Fitting a nanobody to a Sedimenticola glutaredoxin

This site on glutaredoxin from Sedimenticola sets nonpolar side chains among charged residues and exposed loop backbone. A binder has to cover the oily surface while compensating the polar groups for the water it displaces.

Target sequence: MQIELFSSPGCGRCGETAALLEELVLDLDRADIHWRLVDVIEELDYAVALGVLATPAIAIGGRLVHTGAPGRRRLRELIEEAGDG

Starting nanobody: QVQLQESGGGLVQAGGSLRLSCAASGRTDDIYLMAWFRQTPGKEREFVAAIVWDDGKTLYADSVKGRLTISRGNAKNTVSLQMNVLKPDDTAVYYCAALAKEDENYMFYWGQGTQVTVSS

In silico complex, binder last:
């Protein structure tokens, strides 16, 4: 499972979301979960192709699943829904 | 809020040139970059070019390098796309985009698009 957090320079909510995601992935402790931070400036075409309208935004498995900064419960739900159990 | 208005689209013969312009209005002080994308029916929007507002650095898609040039326009808060040696494959709706800071987030803003048609 590949999780991508779309971020931009100076985005405060992106930093908050990155910290939350790091904590959650550590808590889940699954070898099959990987995540990366995507700088929308460096990958502008990819961000637009996925339909990113704002940062932060989250894609799982190459599909955009959330726009904005989710809470911990919502982020866990998104990850669990993508894993199908 | 940022509002974008494109102009300069039209019909041109292959090998010809066209200059697109985009004017930004509203909260323009927080624009980080402006960009051009294009889209043909049934396909996803394709990146064309971008210019970073602070330092003027430019980025181009490989498919347009050497033929299309993004620059800041003469008027305040404008960008231009100079299009040379146009090919039928360049036919598309061209969209102006801006990435701007809003509170602690960044938002993409989009214009309405302008049609460019290149005939053989």
């Amino acid at each position: 499972m590949q999780i991508e957090l779309f971020s931009s320079p100076g985005c405060g909510r992106c930093g908050e979301t990155a910290a939350l995601l790091e904590e959650l992935v550590l808590d889940l402790d699954r070898a099959d979960i990987h995540w990366r931070l995507v700088d929308v400036i460096e990958e502008l075409d990819y961000a637009v192709a996925l339909g990113v309208l704002a940062t932060p935004a989250i894609a799982i498995g190459g599909r955009l699943v959330h726009t904005g900064a989710p809470g911990r419960r919502r982020l866990r739900e998104l990850i669990e829904e993508a894993g199908d159990g | 809020q940022v509002q974008l208005q494109e102009s300069g689209g039209g019909l041109v013969q292959a090998g010809g040139s066209l200059r697109l312009s985009c004017a930004a209005s509203g909260r323009t002080d927080d624009i980080y970059l402006m960009a051009w994308f294009r889209q043909t029916p049934g396909k996803e929007r394709e990146f064309v070019a971008a210019i970073v507002w602070d330092d003027g650095k430019t980025l181009y898609a490989d498919s347009v390098k050497g033929r299309l040039t993004i620059s800041r326009g003469n008027a305040k808060n404008t960008v231009s796309l100079q299009m040379n040696v146009l090919k039928p494959d360049d036919t598309a709706v061209y969209y102006c985009a801006a990435l701007a800071k809003e509170d602690e987030n960044y938002m993409f803003y989009w214009g309405q698009g302008t049609q460019v048609t290149v005939s053989s």

All structures and outcomes here are computed rather than measured, with a model scoring each interface. Residues are numbered sequentially along each chain, not by an antibody scheme. Every swap is made in the nanobody, on the current lead, which at first is the starting sequence.

The first design combines p.Tyr32Trp and p.Ala35Gly in CDR1 with p.Asn105Glu in CDR3, and is predicted to be strongly deleterious. Beforehand, Tyr32 rests on target Pro9 and Ile41, Asn105 lies against target Arg13, and Ala35 has no lasting contact. The model cannot place the variant reliably, so no single swap can be blamed.

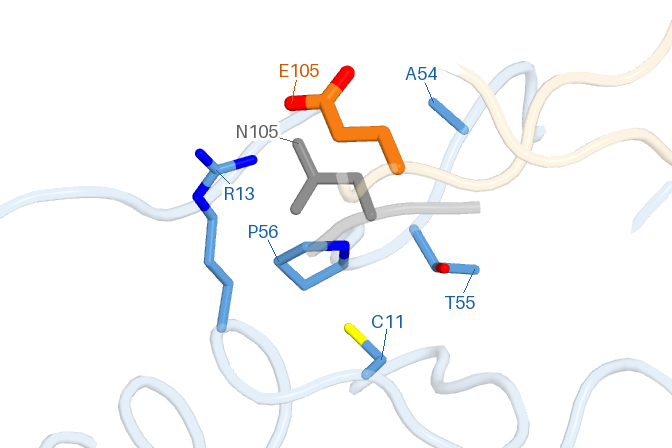
The p.Asn105Glu swap, with the old side chain gray, the new one orange, and target Cys11, Arg13 and Thr55 among the residues in blue. Dashes in these pictures mark polar contacts in a single prediction; the description keeps to bonds found in a majority of the models.

With p.Phe108Leu in CDR3, the nanobody is less likely to bind, by the model. Phe108 covers target Leu44, Val52 and Leu53, and shares a backbone hydrogen bond with Leu53. The smaller leucine may fill this nonpolar patch less well, although the variant's position is too uncertain to show it.

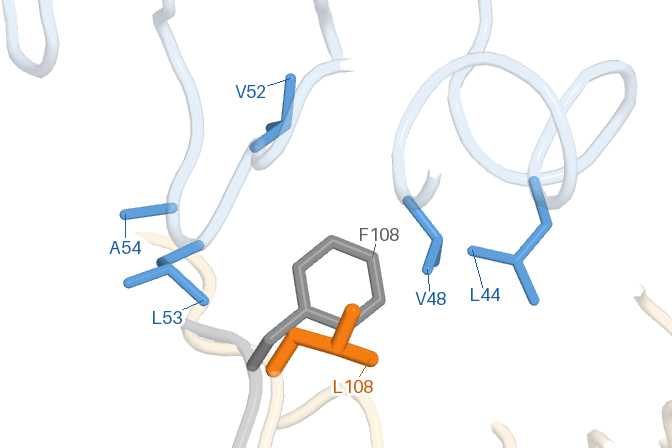
The p.Phe108Leu swap beside target Leu44, Val48, Val52 and Leu53.

Three adjacent CDR3 swaps, p.Glu104Gly, p.Asn105Gly and p.Tyr106Gly, are together predicted to be beneficial. Glu104 lies against target Arg13 but near the like charge of target Glu16, whereas Gly104 forms backbone hydrogen bonds with target Gly12 and Arg13. Position 105 gives up its packing on Arg13. Gly106 loses the tyrosine's contacts with target Ser8, Pro9 and Cys11, yet keeps and supplements the backbone bonding to target Thr55. The flexible glycines probably let the main chain settle closer. This design becomes the current lead.

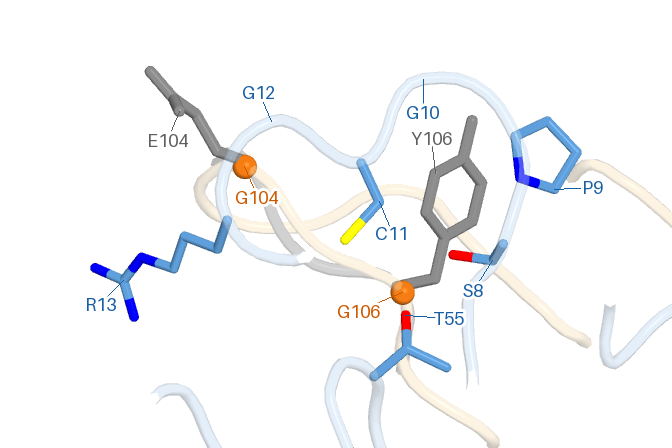
The p.Tyr106Gly and p.Glu104Gly swaps beside target Ser8 through Arg13 and Thr55.

Next, p.Phe108Arg is predicted to be severely damaging. In the current lead, Phe108 sits among target Leu44, Val48, Val52 and Leu53, and with arginine no dependable arrangement emerges. The likely reason is the cost of burying a charge among side chains that cannot pair with it.

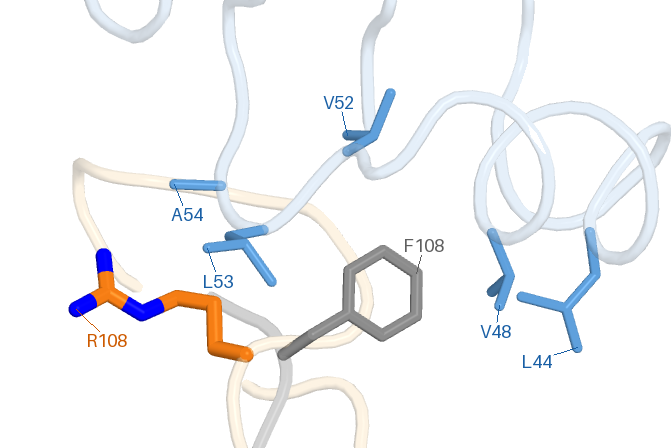
The p.Phe108Arg variant laid onto the earlier design's pose, near target Leu44, Val48, Val52 and Leu53.

Pairing p.Tyr32Phe with p.Lys57Arg in CDR2 gives a design that is superior by the score. Phe32 loses the tyrosine's hydrogen bond to the backbone of target Pro9, but nestles against target Ser8, Pro9 and Ile41. Arg57 forms a salt bridge with target Glu42, where lysine has no stable partner, and binder Leu99 now meets target Leu44. Either swap could account for the gain, and both are carried forward.

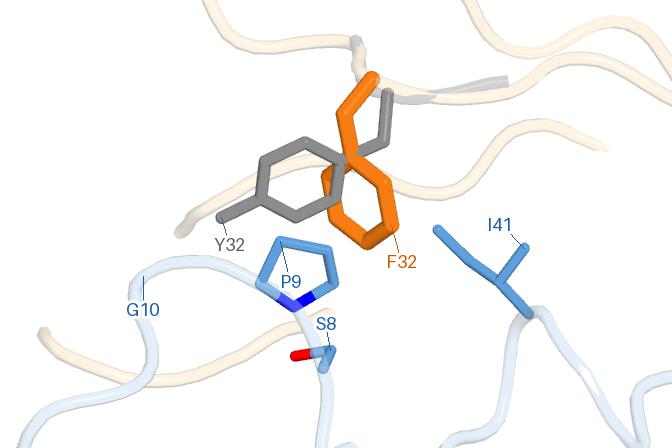
The p.Tyr32Phe swap beside target Ser8, Pro9, Gly10 and Ile41.

A design bearing p.Asp103Glu, p.Gly106Glu and p.Phe108Leu is far less likely to bind, by the model. Position 103 loses a faint contact with target Arg13, while Glu106 adds hydrogen bonds to target Ser8 and Thr55. Leu108 retains only target Leu53, binder Phe47 and Leu99 leave target Leu44, and binder Phe32 leaves target Pro9. The new polar bonds apparently cannot repay so much lost packing.

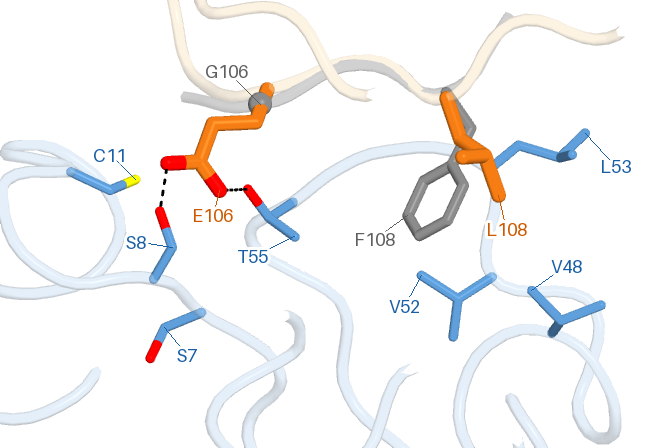
The p.Gly106Glu and p.Phe108Leu swaps near target Ser8, Val52, Leu53 and Thr55.

On its own, p.Phe32His is predicted to be neutral. Histidine stays on target Pro9 and hydrogen bonds to its backbone, but releases target Ser8 and Ile41. Elsewhere, binder Phe108 gains target Val40 and binder Leu99 loses target Leu44. These exchanges seem to cancel, and the current lead keeps Phe32.

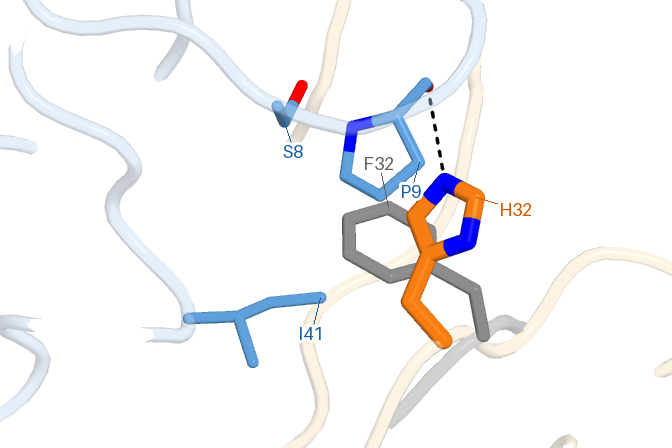
The p.Phe32His swap beside target Ser8, Pro9 and Ile41.

The combination of p.Phe32Tyr, p.Ala50Val and p.Gly106Gln is markedly inferior by the score. Tyr32 holds only target Pro9. In CDR2, Val50 turns a glancing contact with target Leu44 into packing, as binder Leu99 loses that residue. Gln106 bonds to target Ser8 but forfeits some backbone bonding to target Thr55. A side chain at 106 may disturb the loop, though this design does not isolate it.

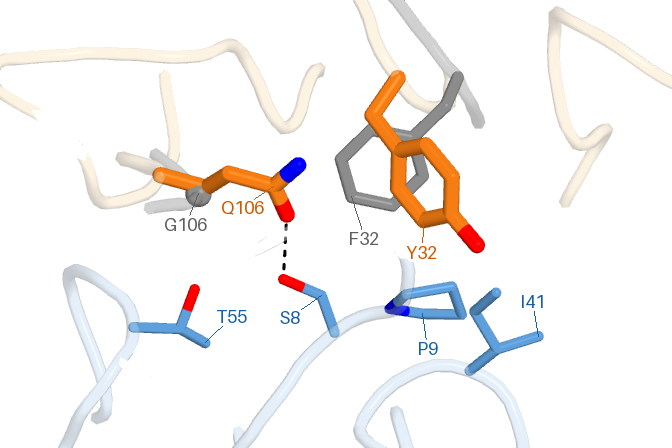
The p.Gly106Gln and p.Phe32Tyr swaps near target Ser8, Pro9, Ile41 and Thr55.

The single swap p.Phe32Ile is predicted to be advantageous. Isoleucine keeps target Pro9 without the ring's contacts to target Ser8 and Ile41, and binder Leu99 comes off target Leu44. A compact branched side chain may sit more comfortably here, but the contacts do not explain the gain. Ile32 joins the current lead.

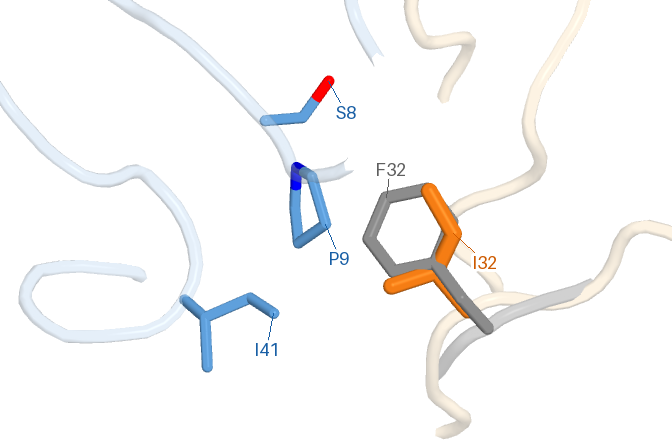
The p.Phe32Ile swap beside target Ser8, Pro9 and Ile41.

Together, p.Leu99Met and p.Asp103Tyr in CDR3 are predicted to be deleterious. Met99 presses against target Ser8 and Val40, which leucine only grazes, and Tyr103 preserves the hydrogen bond from its backbone to target Arg13. Nothing in these contacts accounts for the decline, a reminder that added packing need not help.

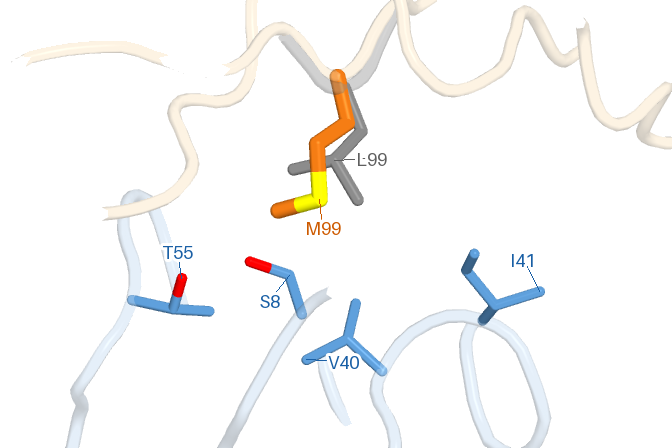
The p.Leu99Met swap beside target Ser8, Val40, Ile41 and Thr55.

The pair p.Asp30Ser and p.Asp103Gly is predicted to be tolerated, with no real gain. Position 30 in CDR1 has no consistent target partner with either residue. Gly103 trades the hydrogen bond to target Arg13 for a light touch, suggesting that this bond matters little. Neither swap is kept.

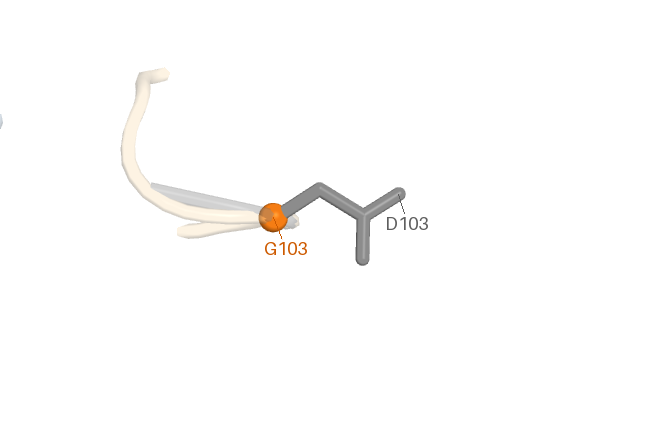
The p.Asp103Gly swap, with no target residue near enough to be drawn.

With p.Lys101Ile, p.Asp103Tyr and p.Gly106Ile, all in CDR3, the design is much less likely to bind, by the model. Position 101 remains unengaged, and Tyr103 loses the bond to target Arg13. Ile106 keeps its backbone bonds and leans on target Ser8 and Thr55. Binder Leu99 regains target Leu44, but binder Ile32 leaves target Pro9, so bulk at 106 may be shifting the neighbouring loop.

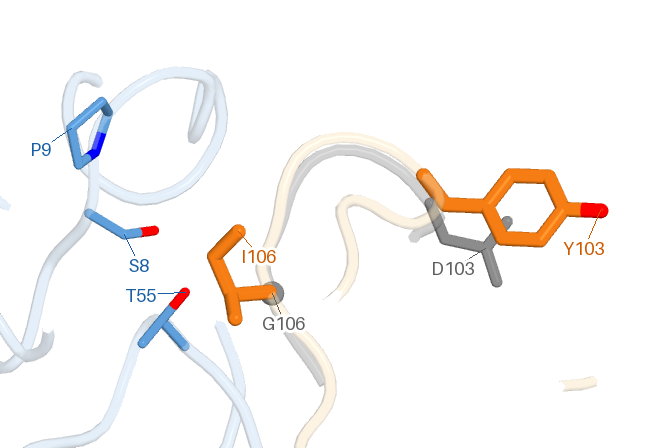
The p.Gly106Ile and p.Asp103Tyr swaps with target Ser8, Pro9 and Thr55.

Tested alone, p.Asp103Gly is predicted to be neutral. The hydrogen bond to target Arg13 again fades to a marginal contact, which supports the inference that both the bond and the acidic side chain are dispensable. The current lead retains Asp103.

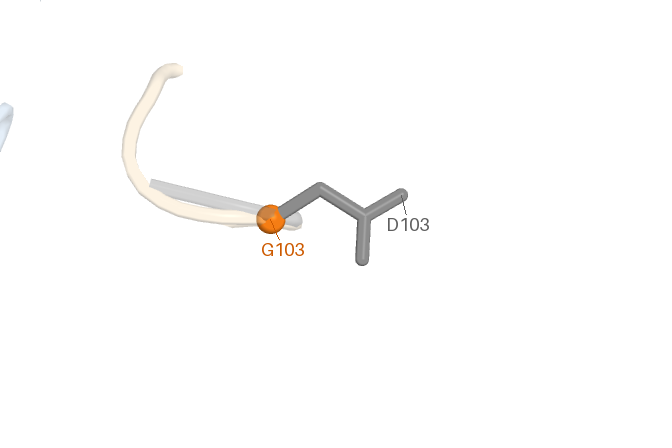
The p.Asp103Gly swap, with no target residue within drawing distance.

A design with p.Lys101Arg and p.Phe108Leu is about level with the current lead by the score, and is not adopted. Arg101 brushes target Pro9 and Gly10, where lysine has no firm contact. Leu108 keeps its packing and backbone bond with target Leu53 but loses target Leu44, Val48 and Val52. The contacts leave open why leucine is tolerated here and not in the starting sequence; the remodelled loops or Arg101 may compensate.

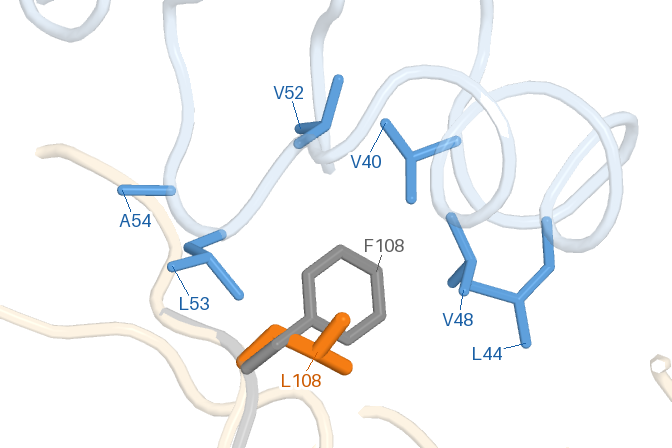
The p.Phe108Leu swap near target Val40, Leu44, Val48, Val52 and Leu53.

Combining p.Ile32Tyr, p.Asp103Gly and p.Gly104Asp is predicted to be damaging. Tyr32 adds a hydrogen bond to the backbone of target Pro9, while Gly103 disengages. Asp104 keeps the backbone bond with target Gly12 but exchanges the one with target Arg13 for packing. Since Gly103 alone is neutral, the cost probably arises at 32, 104 or both.

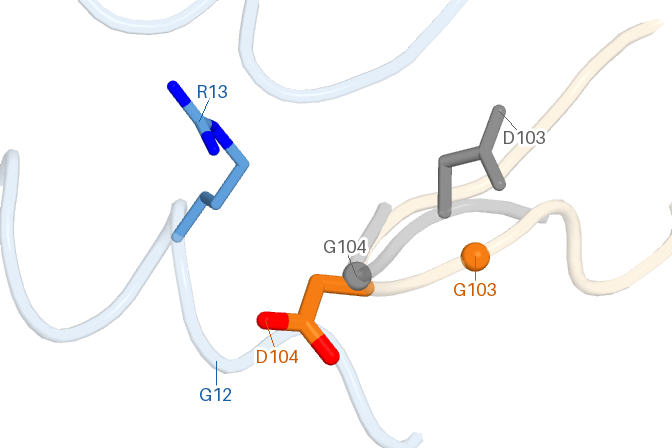
The p.Gly104Asp and p.Asp103Gly swaps near target Gly12 and Arg13.

The design carrying p.Leu33Asp, p.Arg57Ile and p.Gly105Asp is far inferior by the score. In CDR1, Leu33 spans target Ile41 and Leu44, whereas aspartate reaches only Ile41 and brings charge to a nonpolar surface. Ile57 loses the salt bridge to target Glu42. Asp105 gains one with target Arg13, but binder Gly104 loses its backbone bond to that residue. Any of these losses could outweigh the new ion pair.

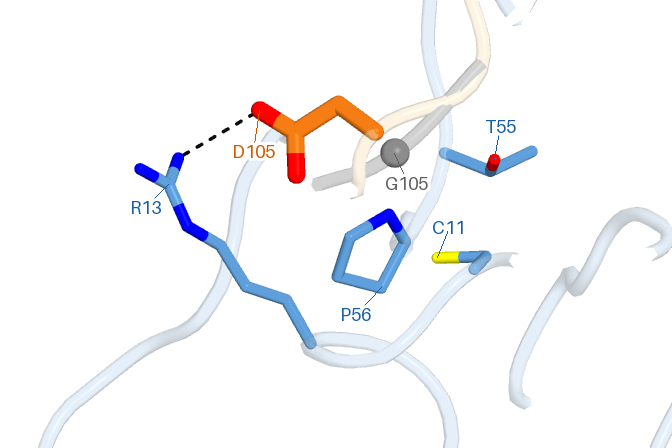
The p.Gly105Asp swap beside target Cys11, Arg13, Thr55 and Pro56.

The swaps p.Lys101Glu, p.Glu102Tyr and p.Asp103Gly are jointly predicted to be neutral. Glu101 comes to skim target Pro9 and Gly10, position 102 stays free of the target, and Gly103 loosens the link to target Arg13. This stretch of CDR3 seems peripheral enough to accept even a charge reversal. The current lead is unchanged.

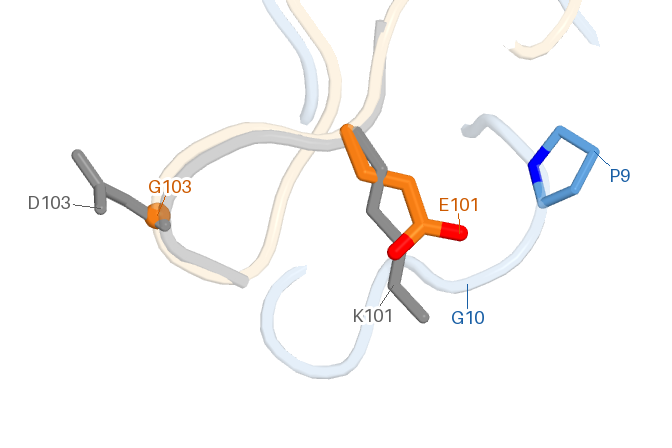
The p.Lys101Glu and p.Asp103Gly swaps with target Pro9 and Gly10.

The swap p.Gly106Tyr is predicted to be strongly deleterious. Tyrosine preserves the backbone bonds to target Thr55, lies against target Ser8 and Pro9, and hydrogen bonds to the Pro9 backbone, yet binder Ile32 loses its hold on Pro9. This isolates the value of Gly106 in the current lead, and suggests that a side chain here interferes with the fit of CDR1.

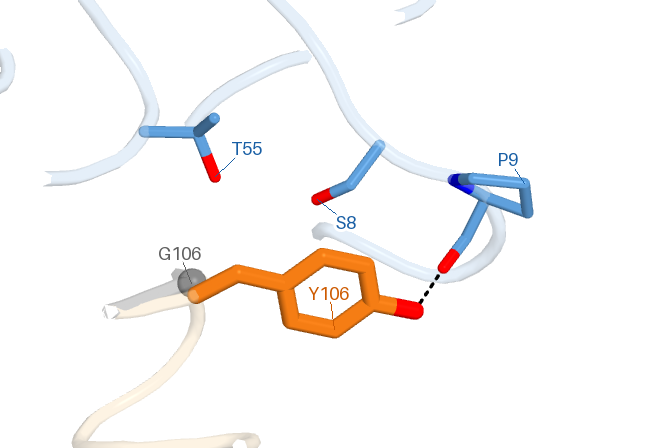
The p.Gly106Tyr swap beside target Ser8, Pro9 and Thr55.

With p.Gly105Arg, the nanobody is about as likely to bind as before, by the model. Glycine lightly contacts target Ser8, Cys11 and Thr55, and arginine is just as loosely placed by target Cys11, Arg13, Thr55 and Pro56. There appears to be room for a long side chain but no reward for this one, so Gly105 stays.

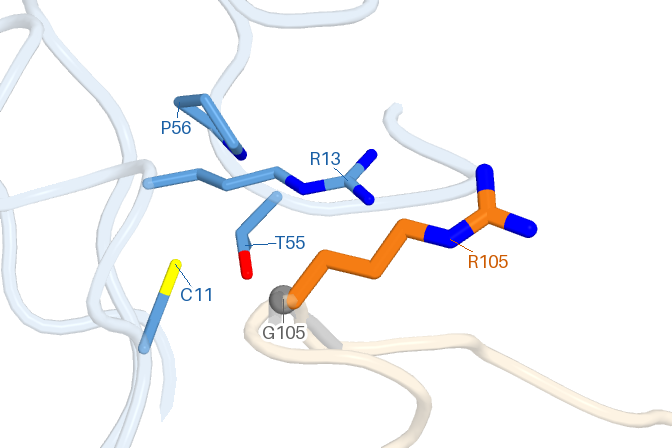
The p.Gly105Arg swap beside target Cys11, Arg13, Thr55 and Pro56.

The best design overall differs from the start by p.Tyr32Ile, p.Lys57Arg, p.Glu104Gly, p.Asn105Gly and p.Tyr106Gly. By the model, it is far more likely to bind than the starting nanobody, and its interface is predicted with confidence.

Final sequence: QVQLQESGGGLVQAGGSLRLSCAASGRTDDIILMAWFRQTPGKEREFVAAIVWDDGRTLYADSVKGRLTISRGNAKNTVSLQMNVLKPDDTAVYYCAALAKEDGGGMFYWGQGTQVTVSS

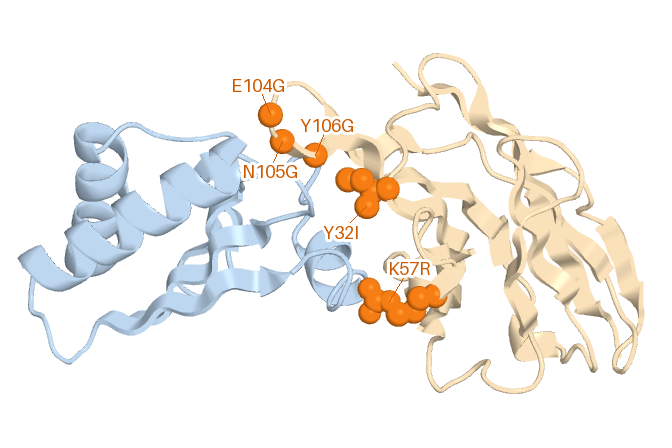
The whole final complex, with the target pale blue, the binder pale orange and the side chains that differ from the start as orange spheres.

For this target, the predictions favor a CDR3 that binds through its main chain, with binder Gly104 bonded to target Gly12 and Arg13, and binder Gly106 to target Thr55. The case for glycine is strongest at 106, where every design that restores a side chain fares much worse, even with added hydrogen bonds. Binder positions 30 and 101 to 103 appear permissive, and 105 accepts arginine.

They also favor nonpolar cover for target Ile41, Leu44, Val48, Val52, Leu53 and Ala54. The binder supplies it through Leu33, Leu59, Met107 and Phe108, along with framework residues Phe37, Phe47 and Trp110, though most of these are never varied. Phenylalanine is the dependable choice at 108, with leucine tolerated in only one setting. At binder position 32, isoleucine against target Pro9 is preferred to phenylalanine. Binder Arg57 offers a salt bridge to target Glu42, although its contribution is never isolated.

The predictions argue against a charge at binder position 108, probably against one at 33, and against bulk at 106. Across these designs, a new contact seldom pays when it comes at the expense of backbone pairing or of the cover over the nonpolar patch.